# Substitutions in a nanobody against a Flavobacterium DUF5071 protein

The target is a DUF5071 domain-containing protein from Flavobacterium.

Target sequence: MNNEDLIPRDKEDLDFIERLKNKSIIEIKEIIPRLLVWLQDGNWPQATPIMKYFQPHVNEIDSELVEILKGNDPSWKYHIINGLLKNSPAKLNENLIAVLRELAQNPSIADQEEEINLLSEEVLNDLE

Starting nanobody, numbered sequentially along the chain: EVQLVESGGGLVQAGGSLRLSCVASGITIGNDLMAWYRQPPGNERDWVATIIGSFPAYADSVKGRFTVSRDNAKNTLYLQMNSLEPEDTATYYCWDFDNDIWGQGTLVTVSS

Predicted structure:
Amino acid sequence: MNNEDLIPRDKEDLDFIERLKNKSIIEIKEIIPRLLVWLQDGNWPQATPIMKYFQPHVNEIDSELVEILKGNDPSWKYHIINGLLKNSPAKLNENLIAVLRELAQNPSIADQEEEINLLSEEVLNDLE
Amino acid sequence: EVQLVESGGGLVQAGGSLRLSCVASGITIGNDLMAWYRQPPGNERDWVATIIGSFPAYADSVKGRFTVSRDNAKNTLYLQMNSLEPEDTATYYCWDFDNDIWGQGTLVTVSS
């Protein structure tokens, strides 16, 4: 199976979902950043199945998530925190907790305008 | 026991219409991500349509002709198929992503 078949081709493509559903994180490691791009806008229909796929695996993809959370796109951060981290059945590892603390305590102006600091604090408080 | 059961297939002439049903039991389909796939004779299974909540999406080959919908009161997913062509001949399968279950399929034959 070609890894390109596991990524949406455009905003109308939902055919990839069946092929992705049963893949392990190890099998798809190289394309994880390309799948996470689809979480930039919560209105894209591809966001929902990709969130559902990744929710139980947040600790396995922590480095990819931390890179986004340290970046410059507050909307993307919102969907990562609200869609993946808040709703994950996994207990968040130390790397994810550390980046959430940084966002809660030292948000950029852009992050504050999207309330990323407040959302990060909410997730941290639910862990306790 | 969880299962999906498709029905509504049959023989229809080109240009005709059919409505397929997929009735779920053992689960409530609610807002599950659900899809229709079809397997033409001698070919691999092809994606037809997906519904996420109330948002539908379609393969190019069926856009404008097919409509996916659900009725939560009846716990049923539907596929309305209009302007049928012989190339639509296939066994049609219902899939629930959230529960990872497939129905057994219903055969649609479109004669010219």

None of these binders was made or assayed, so every structure and binding effect is a prediction.

## Round 1

After the binder substitutions leucine 33 to serine in CDR1 and phenylalanine 97 to tyrosine in CDR3, the interface was predicted to be less stable. Both added a hydroxyl, but neither the start nor the variant docked convincingly, so contacts could not explain the loss. The start remained the working design.

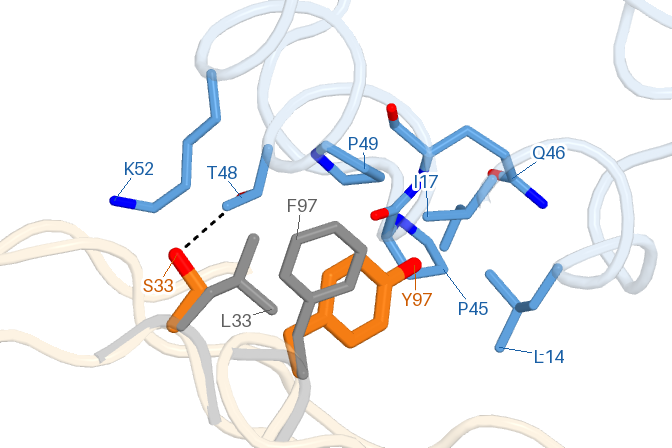
Ser33 and Tyr97 with target Thr48, Pro49 and Lys52, with old side chains gray, new ones orange and target residues blue. These views use one predicted model apiece and draw its polar contacts as dashes; the text goes by what most predictions agree on, which may be fewer bonds.

## Round 2

For predicted binding, isoleucine 52 to tyrosine in CDR2 with aspartate 100 to leucine in CDR3 was a step backward. The pair added bulk and removed a charge without producing a reliable pose, and was dropped.

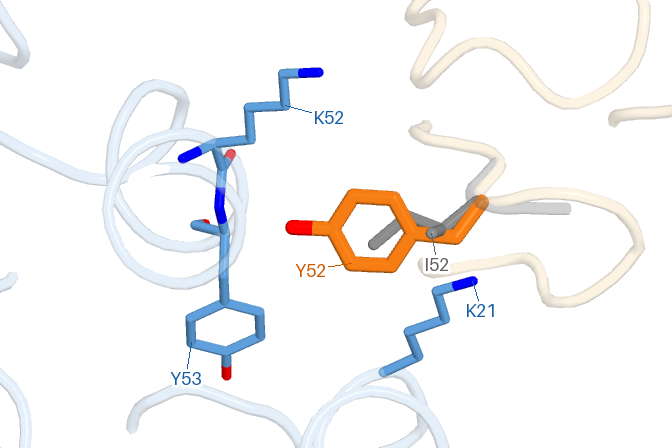
Tyr52 with target Lys21, Lys52 and Tyr53.

## Round 3

With tryptophan 95 to aspartate and phenylalanine 97 to tryptophan in place, computed binding fell. CDR3 traded one large ring for a carboxylate and enlarged another, and the binder's placement stayed uncertain.

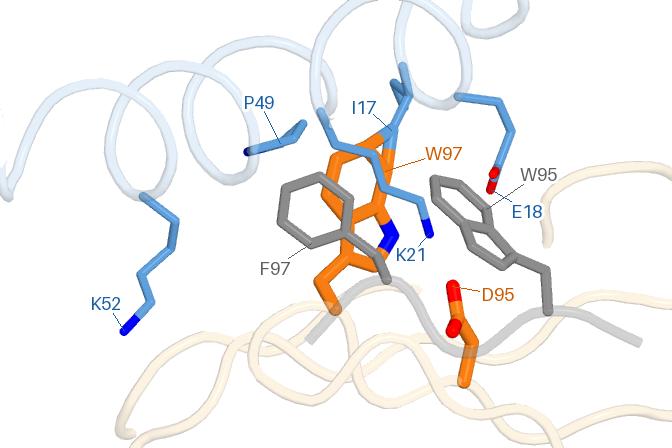
Asp95 and Trp97 with target Ile17, Glu18 and Lys21.

## Round 4

Following leucine 33 to isoleucine and tryptophan 95 to aspartate, the target was expected to be bound less well than by the working design. There was again no dependable pose. Both losses involving Asp95 might have reflected the missing indole, though it was never tried alone.

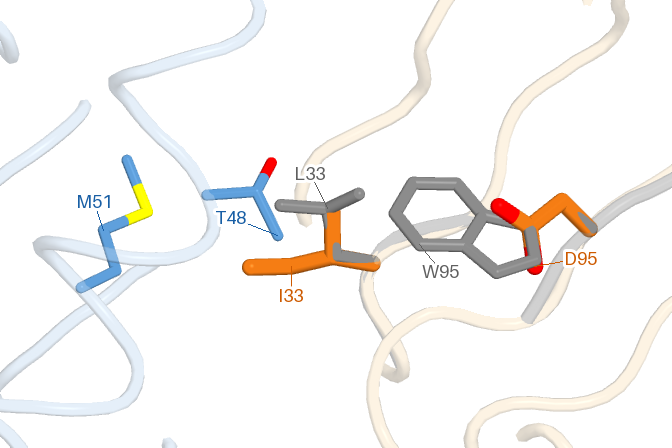
Ile33 and Asp95 with target Thr48 and Met51.

## Round 5

The modelled outcome for leucine 33 to isoleucine with phenylalanine 97 to leucine was a loss against the working design. Both positions stayed hydrophobic, and no trustworthy contacts emerged to explain it.

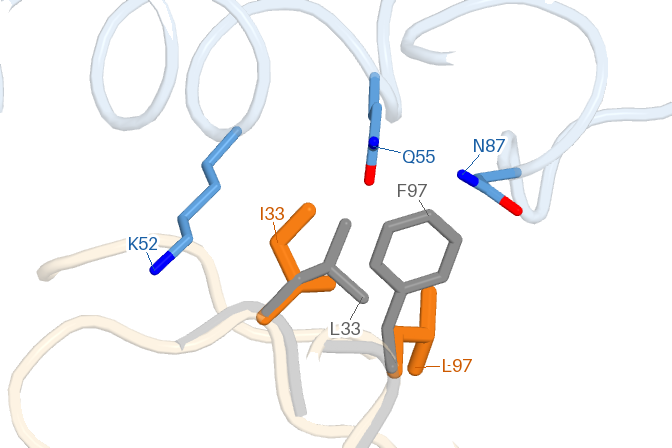
Ile33 and Leu97 with target Lys52, Gln55 and Asn87.

## Round 6

Applied to the working design, phenylalanine 55 to tyrosine in CDR2 and aspartate 100 to alanine disfavored predicted binding. Adding a hydroxyl and removing a carboxylate left the docking unresolved.

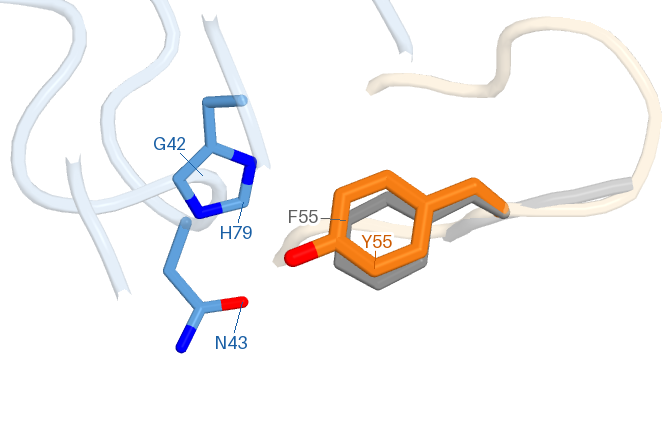
Tyr55 with target Gly42, Asn43 and His79.

## Round 7

The interface after phenylalanine 97 to leucine and aspartate 100 to glycine was modelled as less stable. CDR3 lost a ring and probably gained flexibility, but no clear pose showed whether either mattered.

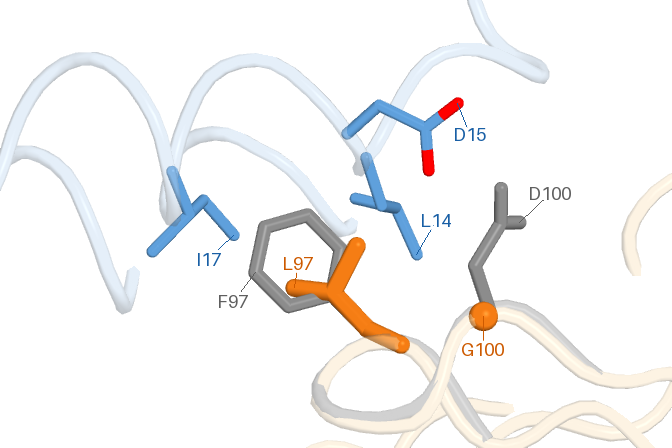
Leu97 and Gly100 with target Leu14, Asp15 and Ile17.

## Round 8

In terms of computed binding, phenylalanine 55 to tyrosine with aspartate 98 to valine was a setback. Replacing this other CDR3 acid with a hydrophobic residue did not settle the binder onto a site.

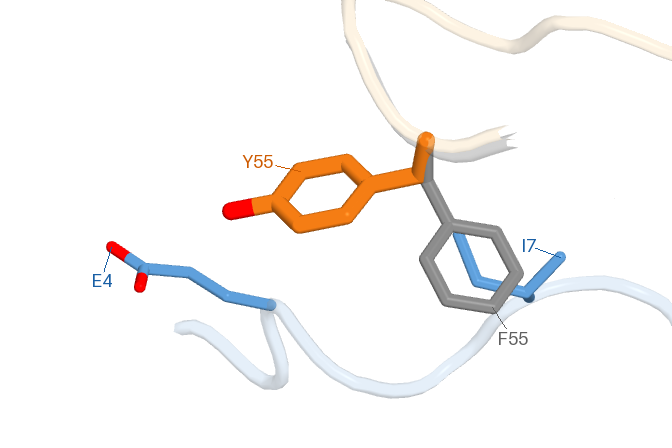
Tyr55 with target Glu4 and Ile7.

## Round 9

With leucine 33 to methionine and threonine 50 to glycine in place, predicted binding dropped. CDR1 gained a more flexible side chain and CDR2 lost a β-branched one, with the pose still in doubt.

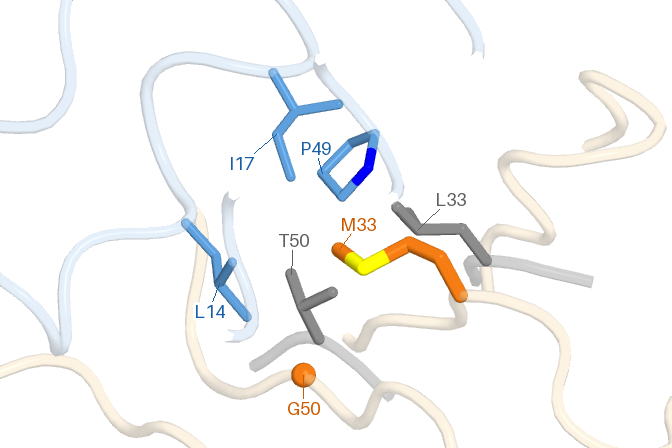
Met33 and Gly50 with target Leu14, Ile17 and Pro49.

## Round 10

Following isoleucine 52 to leucine and phenylalanine 97 to leucine, the target was predicted to be held more weakly. Hydrophobicity was preserved while shape changed, but the docking was too uncertain to interpret.

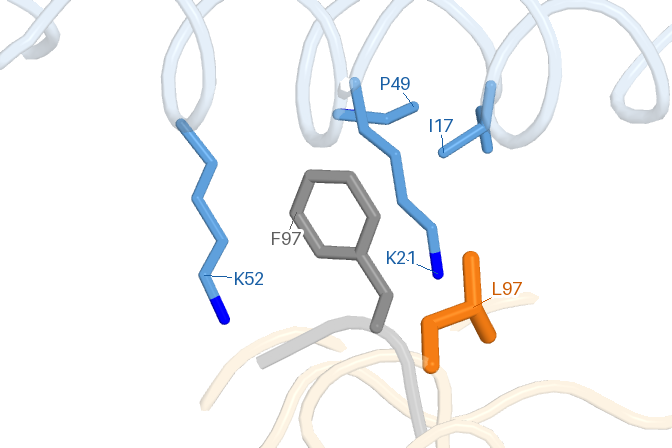
Leu97 with target Ile17, Lys21, Pro49 and Lys52.

## Round 11

The computed result of leucine 33 to tryptophan with phenylalanine 97 to leucine was a loss. Placing a large ring in CDR1 while removing one from CDR3 gave no credible pose, and the start was still the working design.

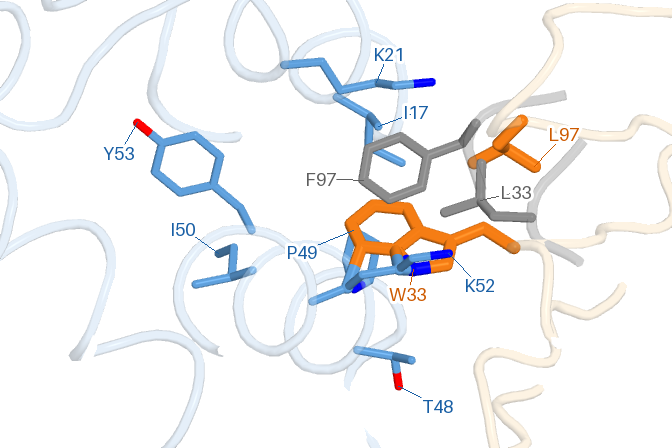
Trp33 and Leu97 with target Ile17, Thr48, Pro49 and Lys52.

## Round 12

Applied to the working design, leucine 33 to isoleucine and phenylalanine 55 to valine favored predicted binding, and both were carried forward. A defined pose appeared, with Ile33 resting against the target's helical Thr48 and Pro49, whose methyl group and ring suit a compact hydrophobic side chain. Val55 made no lasting contact.

Ile33 had accompanied losses in rounds 4 and 5, so it was no guarantee of a gain. Removing the Phe55 ring may have helped, or those rounds may have suffered from replacing Trp95 and Phe97.

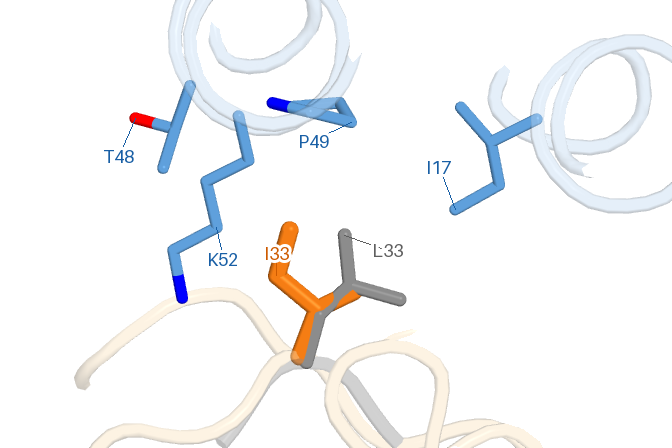
Ile33 with target Ile17, Thr48, Pro49 and Lys52.

## Round 13

After isoleucine 52 to threonine and aspartate 100 to histidine, the interface was predicted to be far less stable, and both were discarded. Ile52 had nestled against the target's Leu14, Pro45, Thr48 and Pro49, while Asp100 lay against target Lys21. The variant had no reliable pose. Threonine probably covered that largely nonpolar patch poorly, though losing an acid beside a lysine could also have hurt.

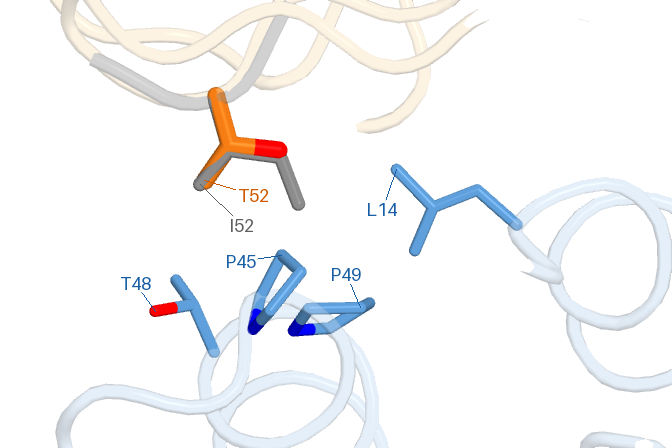
Thr52 overlaid on the earlier pose, with target Leu14, Pro45, Thr48 and Pro49.

## Round 14

For predicted binding, isoleucine 52 to serine with tryptophan 95 to glutamine was a large step backward from the working design. The docking became uncertain again. Besides giving up the Ile52 packing, the pair removed an indole that had spread across the target's helical Ile17, Glu18 and Lys21. Even charged residues offer carbon stems for a ring to lie on, and the smaller polar replacements plausibly buried too little at either site.

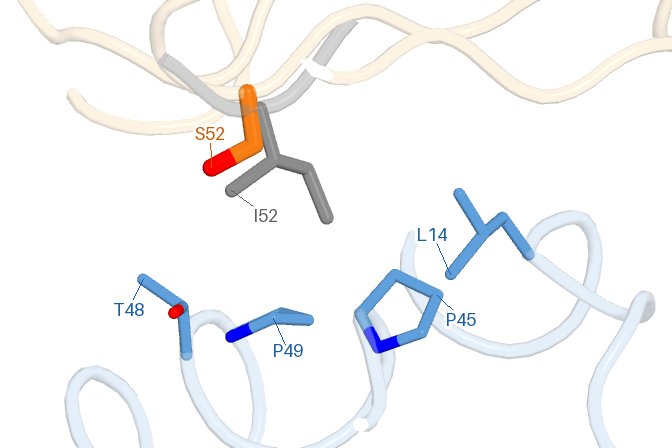
Ser52 overlaid on the earlier pose, with target Leu14, Pro45, Thr48 and Pro49.

## Round 15

With asparagine 31 to glycine in CDR1 and phenylalanine 97 to tyrosine in place, computed binding rose, and this became the working design. Asn31 had only grazed target Lys52, and Gly31 made no persistent contact.

Phe97 had packed against the target's Lys21, Pro49 and Lys52, with its backbone hydrogen-bonded to Lys21. Tyr97 kept that bond and the packing on both lysines, reached target Ile17, and added hydrogen bonds to the backbone of target Pro49 and Tyr53. Elsewhere, binder Tyr37 lost its packing on target Glu18, and binder Asp98 no longer packed on target Lys52, though it held a salt bridge to it.

The new hydroxyl offered a plausible reason for the gain, but its effect could not be separated from that of Gly31. Tyr97 had also been part of a loss in round 1, alongside Ser33, so context probably mattered.

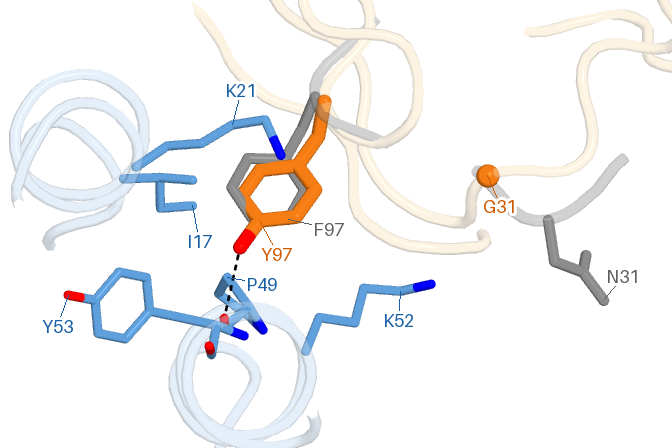
Tyr97 and Gly31 with target Ile17, Lys21, Pro49, Lys52 and Tyr53.

## Round 16

Following tyrosine 97 to serine and aspartate 98 to glycine, the target was expected to be bound far worse than by the working design. No convincing pose remained. Serine kept a hydroxyl but presumably lacked the reach and packing surface of the ring, while glycine could not form the salt bridge to target Lys52.

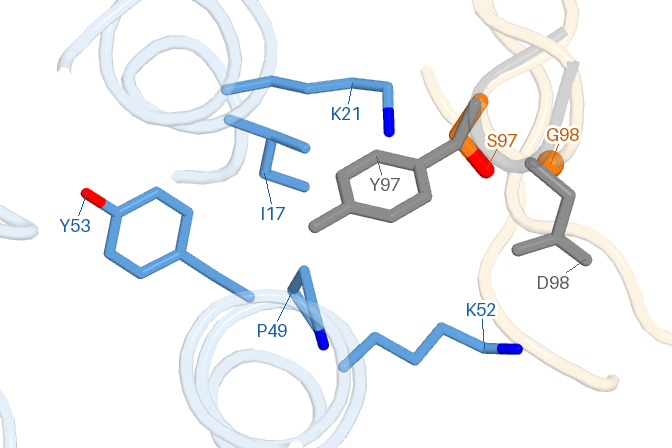
Ser97 and Gly98 overlaid on the earlier pose, with target Lys21, Pro49 and Lys52.

## Round 17

The predicted outcome for tyrosine 97 to valine with aspartate 98 to serine was a heavy loss, again without a dependable pose. Valine offered some hydrophobic surface but no side-chain hydrogen bond, and serine had no charge for target Lys52. As in round 16, the ring and the acid left together, so their costs could not be separated.

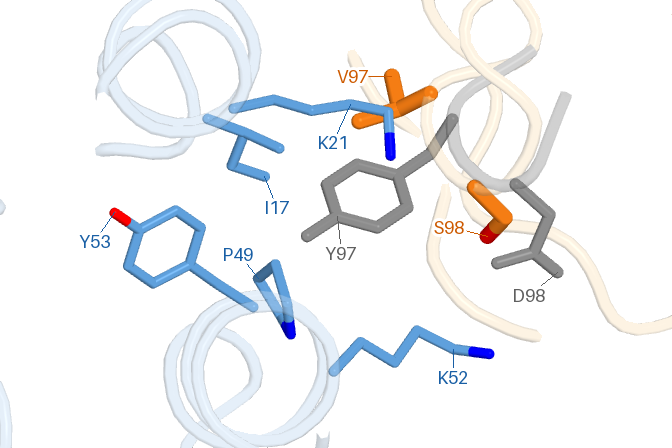
Val97 and Ser98 overlaid on the earlier pose, with target Ile17, Lys21 and Lys52.

## Round 18

Applied to the working design, aspartate 32 to glutamate in CDR1 and tyrosine 97 to arginine strongly disfavored modelled binding. The pose became unreliable even with Asp98 retained. Asp32 had merely brushed target Thr48, so suspicion fell on Arg97, which replaced a ring with a positive charge at a site flanked by target Lys21 and Lys52. A cost from Glu32 could not be excluded.

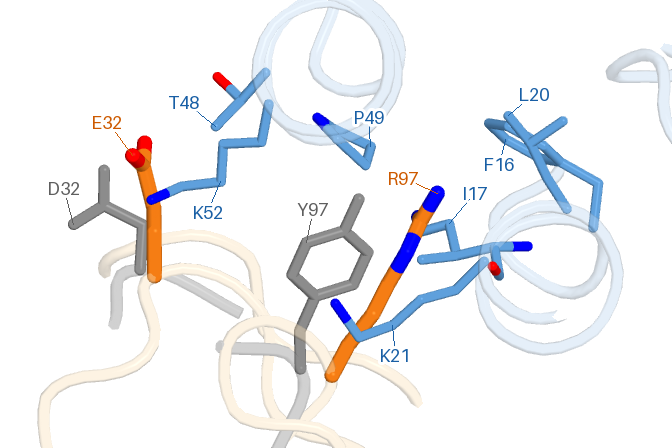
Arg97 and Glu32 overlaid on the earlier pose, with target Lys21, Thr48 and Lys52.

## Round 19

The interface after valine 55 to histidine and alanine 57 to glycine, both in CDR2, was predicted to be more stable, and both were kept. Where Val55 had found no regular partner, His55 packed against target Pro45, a pairing that suits two rings. Ala57 had rested on target Leu14, which Gly57 only skimmed. The histidine contact may have outweighed that loss, or glycine may have let the loop adjust.

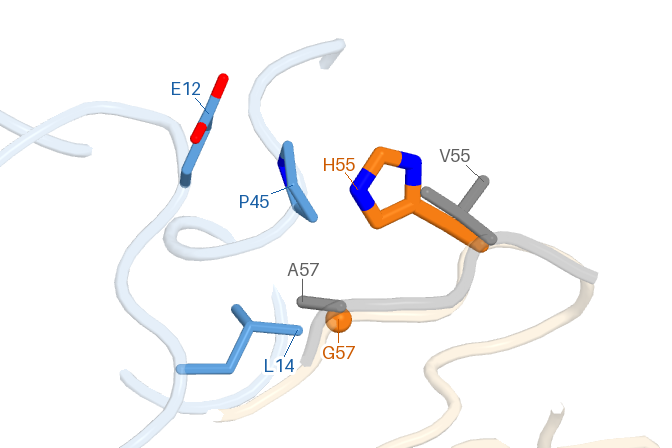
His55 and Gly57 with target Glu12, Leu14 and Pro45.

## The resulting design

The round 19 design was the best overall, carrying Gly31, Ile33, His55, Gly57 and Tyr97. Its predicted binding was far better than that of the start, although confidence in the interface was only moderate.

Final sequence: EVQLVESGGGLVQAGGSLRLSCVASGITIGGDIMAWYRQPPGNERDWVATIIGSHPGYADSVKGRFTVSRDNAKNTLYLQMNSLEPEDTATYYCWDYDNDIWGQGTLVTVSS

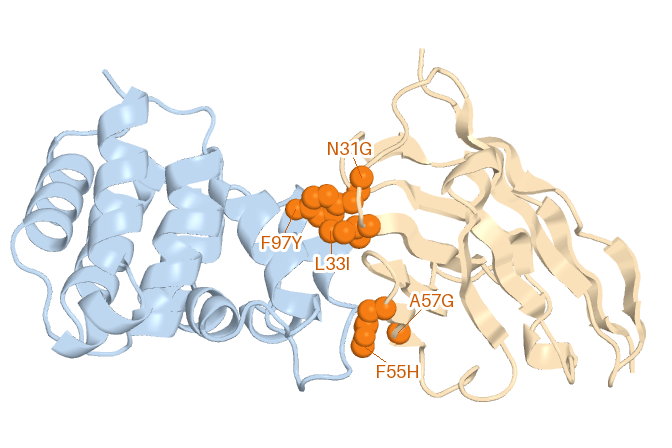
The whole complex, with the target pale blue, the binder pale orange and side chains that differ from the start as orange spheres.

## What this target wants from a binder

The predictions favored hydrophobic cover for the target's Leu14, Pro45, Thr48 and Pro49. Binder Ile52 spanned all four, with Ile33 on Thr48, Pro49 and Lys52, His55 on Pro45, and Thr50 and framework Trp47 on Leu14.

In CDR3 they favored large rings: Trp95 across target Ile17, Glu18 and Lys21, and Tyr97 against target Ile17, Lys21 and Lys52, still hydrogen-bonded to Lys21 and the Pro49 backbone. Complementary charges completed the site, with binder Asp98 bridging to target Lys52 and framework Lys63 to target Glu12. Binder Asp100 lay against target Lys21, and framework Trp102 against target Glu18.

The predictions disfavored smaller polar residues at binder positions 52 and 95, small or positive side chains at 97, and removal of the acids at 98 and 100. Every substitution was tried as part of a pair, so each of these preferences remains an inference.